The starting design is an 82-residue minibinder that lays one helix and one strand against its target, the small ribosomal subunit protein bS6 from unclassified Candidatus Bipolaricaulota.

Target sequence: MRGDRVRDYEIVYVLRPDLSDEDRAAKIERIHSLIVDNGGEIGKTEEWGKRVLAYEISHQTEGFYGLAEFRLEPSSVKKVEDRLNIDEEILRYQIVKLD

Starting design: SKEDRREVMIIMMELLEKVERENAKKESRPKRERYSFRVEFRGEPYELISPERNKLDKEELKELVEELKANGVEVIEIKRRQ

Predicted starting complex, target first:
């Protein structure tokens, strides 16, 4: 479908382990809202909890893993990433384009 | 499968960090670029987008491709991203 501008994606993110439950929930909501504010739609979400990191990040040996499936225009993915990249509470993320 | 997709995302995330850590002490930093990767894992294709924080120089890119292969992730195509 050559005219299809919206694509399916999934993001896995790793948050700082030292956030309070309230601050962590707020951060997750901000990640979801960032996608929606850029014209996207959030699908299935999951929280995996704290996991030991294979490699230390910012002096942390653990991180809080979560994920969200989303739909978004490819041109808007960079806008989302720009905001994720400056957030010190987000240690790492990975996005995959779904087929 | 969904489980395989998530496994390959975690593999990529961890290997990007490994490569970044192994090269963090370079006194000189060659030009780093952002990439997307079309890969195959357990017979299925995936398109993985390297975050802007994980830009790679040429040597780091080669290391990543080798590490991916060692983890069963074959790189089919690499595209530079803006």
């Amino acid at each position: 479908m050559r005219g299809d501008r919206v694509r399916d994606y999934e993001i896995v993110y790793v948050l700082r382990p030292d956030l309070s439950d309230e601050d962590r929930a707020a951060k997750i909501e901000r990640i979801h809202s960032l996608i929606v504010d850029n014209g996207g739609e959030i699908g299935k979400t999951e929280e995996w909890g704290k996991r030991v990191l294979a490699y230390e990040i910012s002096h942390q040996t653990e991180g809080f893993y979560g994920l969200a499936e989303f739909r978004l225009e490819p041109s808007s993915v960079k806008k989302v990433e720009d905001r994720l990249n400056i957030d010190e509470e987000i240690l790492r993320y990975q996005i995959v384009k779904l087929d | 499968s969904k489980e395989d997709r998530r496994e390959v995302m975690i593999i990529m995330m961890e290997l990007l960090e490994k490569v970044e850590r192994e090269n963090a002490k370079k006194e000189s930093r060659p030009k780093r670029e952002r990439y997307s990767f079309r890969v195959e894992f357990r017979g299925e294709p995936y398109e993985l987008i390297s975050p802007e924080r994980n830009k790679l120089d040429k040597e780091e890119l080669k290391e990543l491709v080798e590490e991916l292969k060692a983890n069963g992730v074959e790189v089919i195509e690499i595209k530079r991203r803006q």

The binder's first helix crosses the target's sheet, with M9 and M13 resting on target V12 and Q94. Its second strand pairs with the sheet's edge, through backbone hydrogen bonds from E47 and I49 to target K97 and I95. All structures and binding outcomes here come from computed complexes, not measurements.

Residues belong to the binder unless marked as the target's. Each design modifies the reference, the best design so far, and its changes carry forward only if it ranks higher.

## Design 1

What does E17L+R21E+I49D do to the starting design?

Prediction: It ranks lower. L17 cannot keep the salt bridge to target R92. D49 gains one with target K97, but gives up packing on target Y9 and backbone bonds to target Q94 and I95, plausibly loosening the strand pairing.

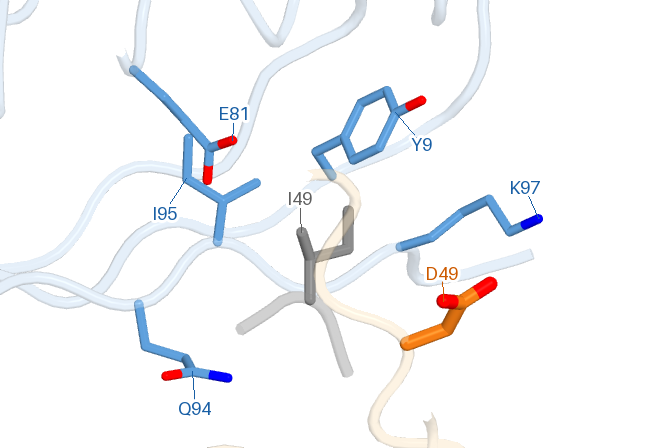
I49D beside target Y9, I95 and K97, with the old side chain gray, the new one orange and target residues blue. Here and below, any dashes link polar atoms that lie close in one sampled model; the discussion ignores those that don't recur across predictions.

## Design 2

How does M9A+E14D, shortening two helix side chains, fare?

Prediction: It ranks far higher and becomes the reference. M9 touches target E10, I11, V12 and Q94 through V96, whereas A9 touches only target Q94. D14 keeps the contact with target A54. Alanine may let the helix settle more comfortably, though neither change is tested alone.

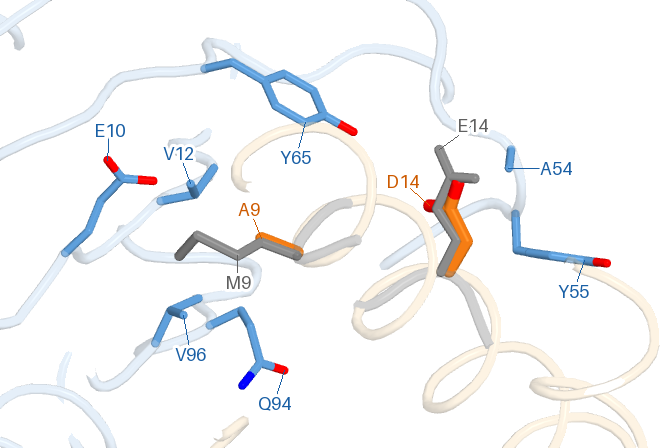
M9A+E14D with target V12, A54, Q94 and V96.

## Design 3

What follows from adding K2R+Y46F+P51D?

Prediction: Modelled binding is improved, making this the reference. R2 and F46 keep their predecessors' partners. D51 still lies against target Y93, now hydrogen bonding to it and reaching target N85. That polar fit may help, as may a new salt bridge from R38 to target D99.

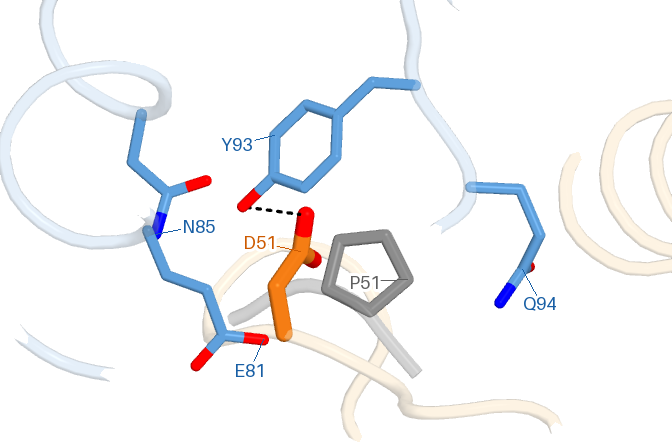
P51D with target N85 and Y93.

## Design 4

Does D4N+I10L make a difference?

Prediction: The design is expected to bind worse. Position 4 has no lasting target contact either way. L10 keeps target W48 and adds target R51 and Y65, but A9 leaves target V12 and I49 leaves target Y9, suggesting a shifted fit.

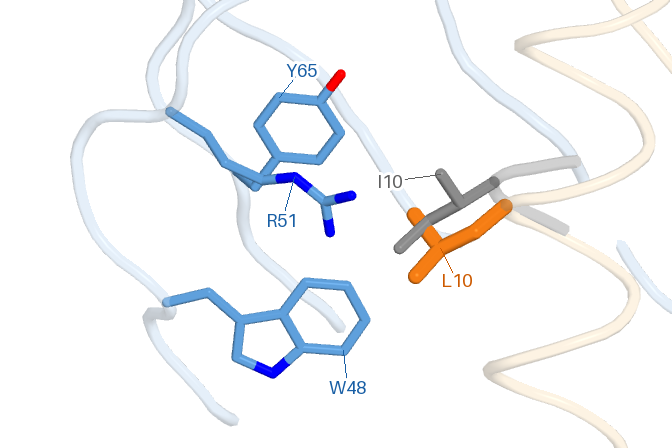
I10L with target W48, R51 and Y65.

## Design 5

Where does M13L+R21E+F46Y rank?

Prediction: Far lower. Branched L13 loses methionine's reach to target V14. E21 only grazes target Y55 and lacks arginine's hydrogen bond to the backbone of target E56. Y46 stays on target V96, so the helix changes seem likelier causes.

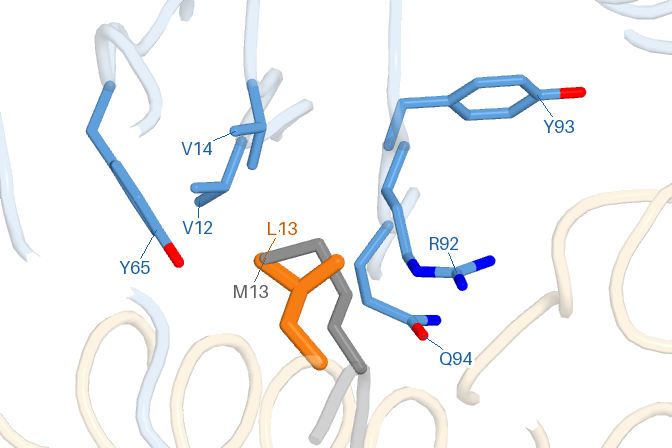
M13L with target V12, V14 and R92.

## Design 6

What happens with P45S+S50A+R53L?

Prediction: Computed binding is greatly reduced. S45 gains a hydrogen bond to target D99, position 50 remains marginal, and L53 loses arginine's contact with target N85. Removing proline might also relax the strand.

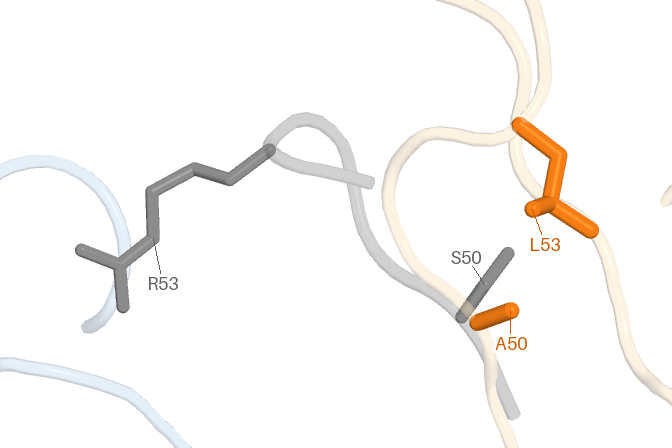
R53L and S50A, with the old binder laid onto the new pose.

## Design 7

How does the interface respond to I49L+K55R?

Prediction: The pair is tolerated, ranking about level, and the reference stays. L49 preserves the backbone bonds and packing on target I95, though not on target Y9, so a similar hydrophobic residue seems sufficient. Position 55 makes no persistent contact.

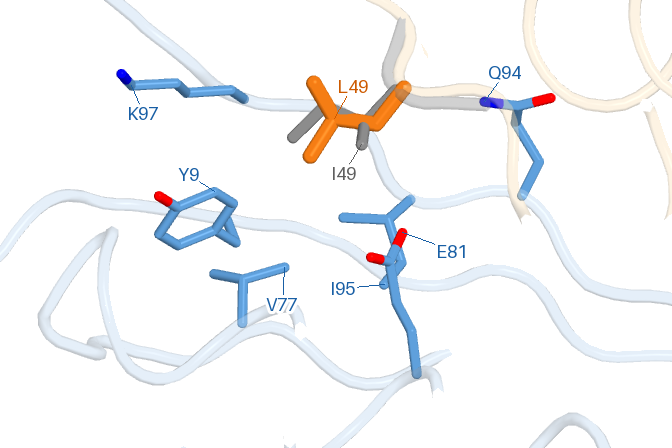
I49L with target Y9, Q94 and I95.

## Design 8

What comes of the bulkier E17Y+P45R+E47W?

Prediction: Modelled binding is essentially unchanged, and the changes are not kept. Y17 trades the salt bridge with target R92 for wider packing and a hydrogen bond to the backbone of target E56. W47 maintains strand pairing and hydrogen bonds to target D99, which R45 merely brushes.

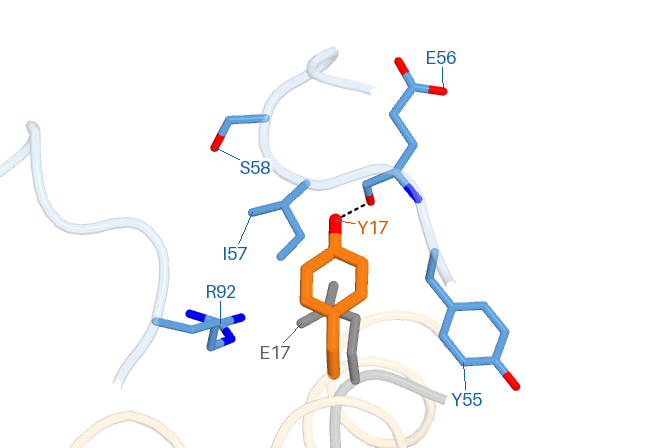
E17Y with target Y55, E56, I57 and R92.

## Design 9

How does R5L+D51R compare?

Prediction: It ranks lower. L5 touches target E10 but cannot pair with its charge. R51 bonds to the backbone of target L91, giving up target N85 and the hydrogen bond to target Y93. Either polar loss could matter.

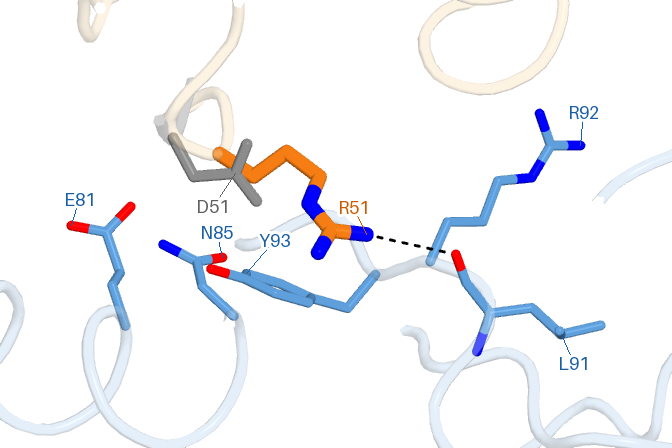
D51R with target N85, L91 and Y93.

## Design 10

What is the effect of M12Q+L16D+S50K?

Prediction: The design ranks far lower. In the reference, M12 rests on target Q94, while L16 and S50 skim the target. The new complex cannot be modelled reliably, so contacts offer no explanation.

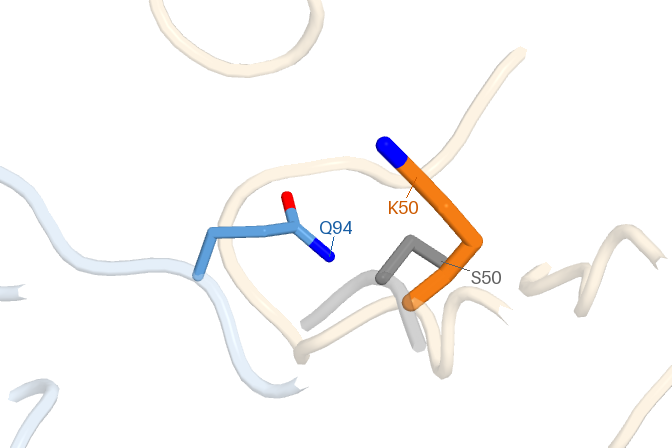
S50K with target Q94.

## Design 11

Which way does I10T+R38Y move the ranking?

Prediction: Far down. The smaller, polar T10 hardly reaches target W48, and Y38 loses the salt bridge to target D99. Both hydrophobic packing and charge pairing may contribute.

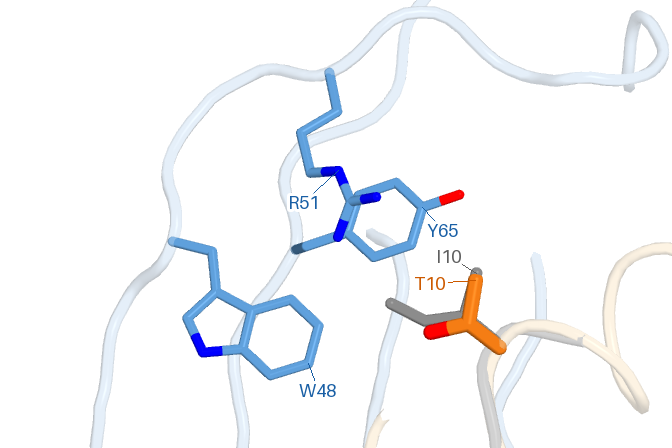
I10T with target W48, R51 and Y65.

## Design 12

What does E17F+S50E+R81K bring?

Prediction: It is expected to bind much worse. F17 lies against target I57 and R92 without glutamate's salt bridge or the hydrogen bond tyrosine offers. K81 loses the bridge to target E81, and E50 places an acid near that same target residue.

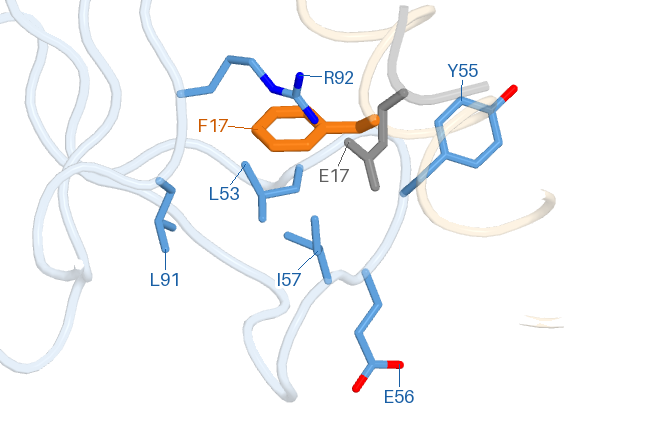
E17F with target Y55, I57 and R92.

## Design 13

How does trimming side chains with A9G+E52D turn out?

Prediction: Computed binding falls sharply. G9 loses alanine's packing on target V12, and glycine tends to destabilize helices. D52 sits near target D82, where like charges may repel.

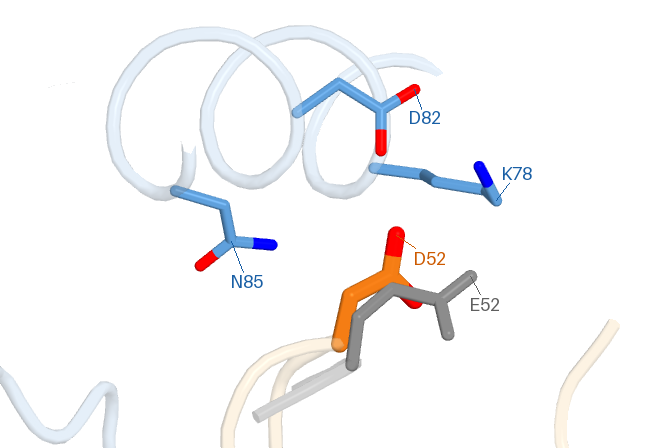
E52D with target K78, D82 and N85.

## Design 14

Where does R34H+D51R+R53T land?

Prediction: Below the reference. H34 touches target K78 but loses the salt bridge to target E81. Neither R51 nor T53 retains contact with target N85, suggesting a poorer fit along that target helix.

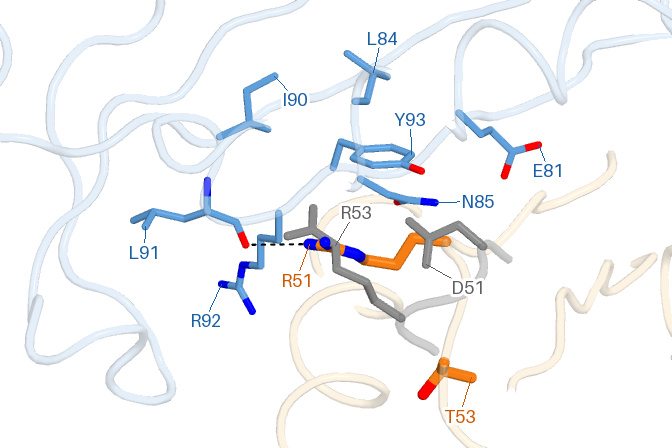
D51R and R53T with target N85, L91 and Y93.

## Design 15

What about the more hydrophobic R6W+D14I?

Prediction: The pair is damaging. W6 keeps packing on target W48 and L67 but forfeits the salt bridge to target E46, a possible cause. Position 14 switches from target A54 to target Y55.

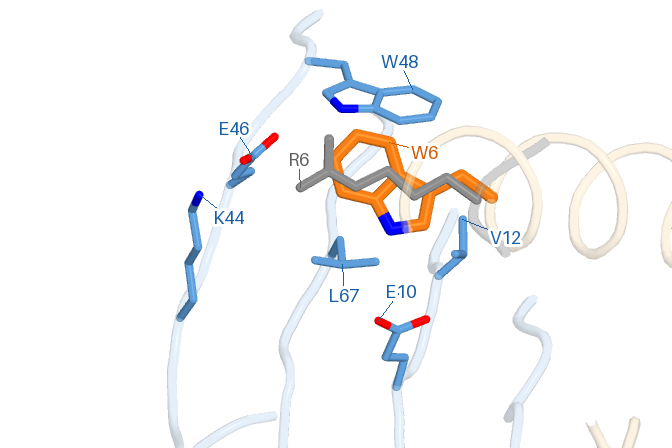
R6W with target E46, W48 and L67.

## Design 16

How does I49D+R81K perform?

Prediction: It ranks much lower. D49 loses packing on target Y9 and I95, along with the backbone bond to the latter. It also sits near acidic target E81, whose salt bridge with position 81 is gone. Both designs carrying D49 suggest that an acid suits this site poorly.

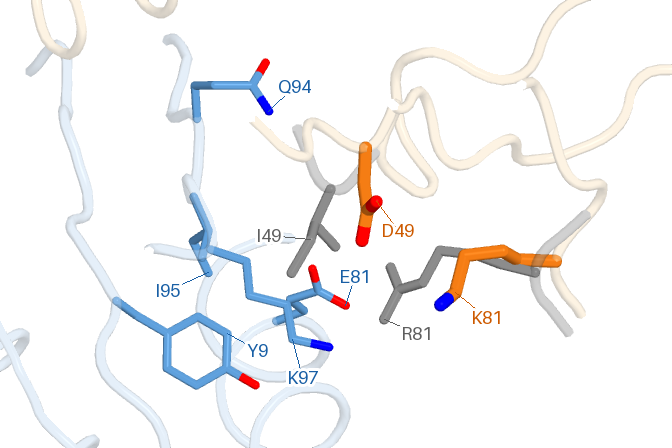
I49D+R81K with target Y9, E81 and I95.

## Design 17

What results from I10Y+R38N+S50H?

Prediction: Modelled binding is strongly reduced. Y10 meets target R51 and Y65 instead of target W48, N38 drops the bridge to target D99, and H50 finds no stable partner. The new contacts apparently fail to offset the losses.

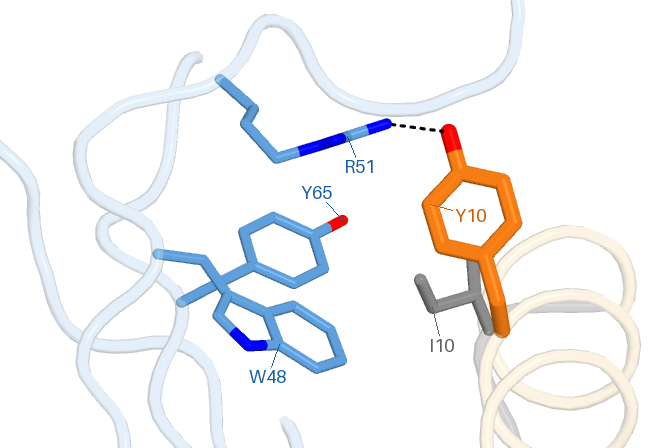
I10Y with target W48, R51 and Y65.

## Design 18

Does L16A+E47A+R81M alter the picture?

Prediction: The combination is highly damaging. A47 keeps the backbone bond to target K97 but no longer packs against it. A16 withdraws from the interface, and uncharged M81 loses target E81. Their separate costs are unresolved.

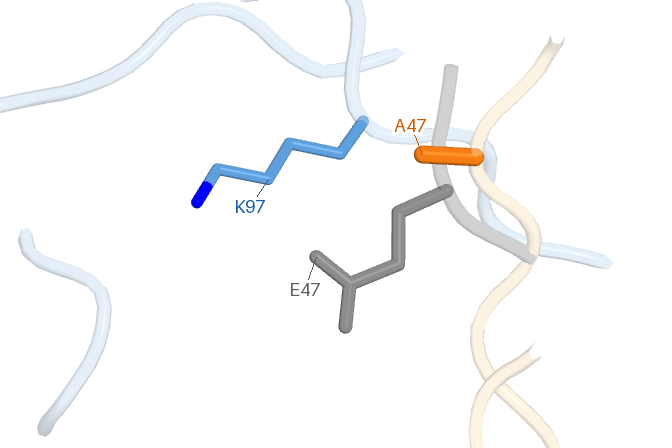
E47A with target K97.

## Design 19

How does R2D+I49A+R53Y rank?

Prediction: Far below the reference. The changes replace side chains that engage target E69, Y9, I95 and N85. No trustworthy arrangement emerges for this complex, so the new contacts are unknown.

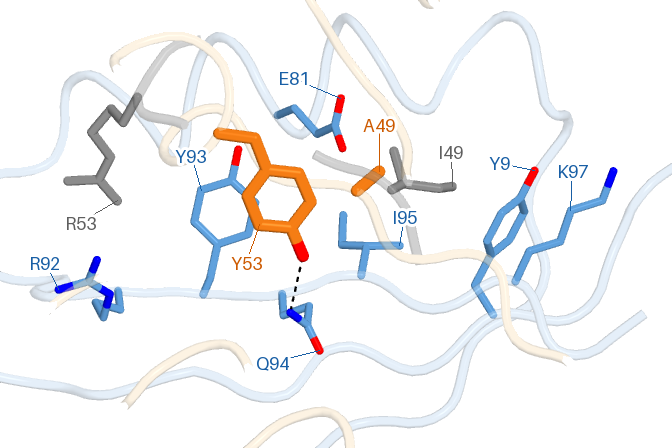
I49A and R53Y with target Y9, Y93 and I95.

## What the target favors

The best design overall is design 3, which carries K2R+M9A+E14D+Y46F+P51D. It is predicted to bind far better than the start, with a confidently modelled interface.

Final sequence: SREDRREVAIIMMDLLEKVERENAKKESRPKRERYSFRVEFRGEPFELISDERNKLDKEELKELVEELKANGVEVIEIKRRQ

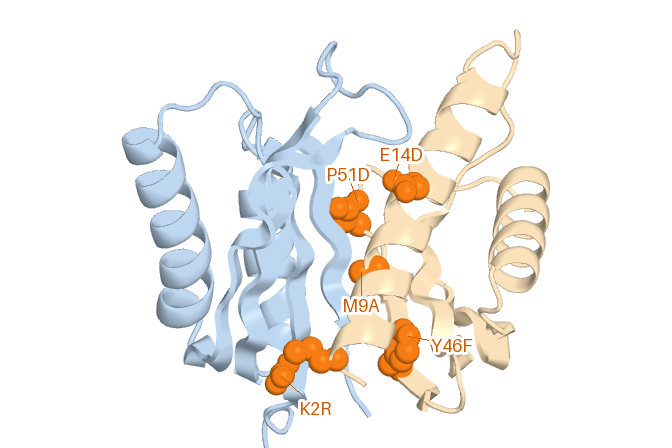
The final complex, with the target pale blue, the binder pale orange and side chains that differ from the start as orange spheres.

Because changes come in groups, preferences at single positions are inferences. Along the helix, the predictions favor small alanine at 9 over target V12 and Q94, accompanied by D14, with isoleucine at 10 against target W48 and methionine at 13 reaching target V14. Position 17 accepts glutamate or tyrosine, each making a polar bond.

Along the strand, they favor backbone pairing from positions 47 and 49 to target K97 and I95, with a long side chain at 47 and isoleucine or leucine at 49. Nearby, D51 and R53 suit the polar patch around target N85. Arginines at 5, 6, 34, 38 and 81 complement the target acids E10, E46, E81 and D99, while R21 engages target Y55 and E56.

The predictions disfavor designs that remove these arginines, put an acid at 21 or 49, replace I10, or shrink position 9 to glycine. Fit and charge pairing appear to matter more than simply touching more of the target.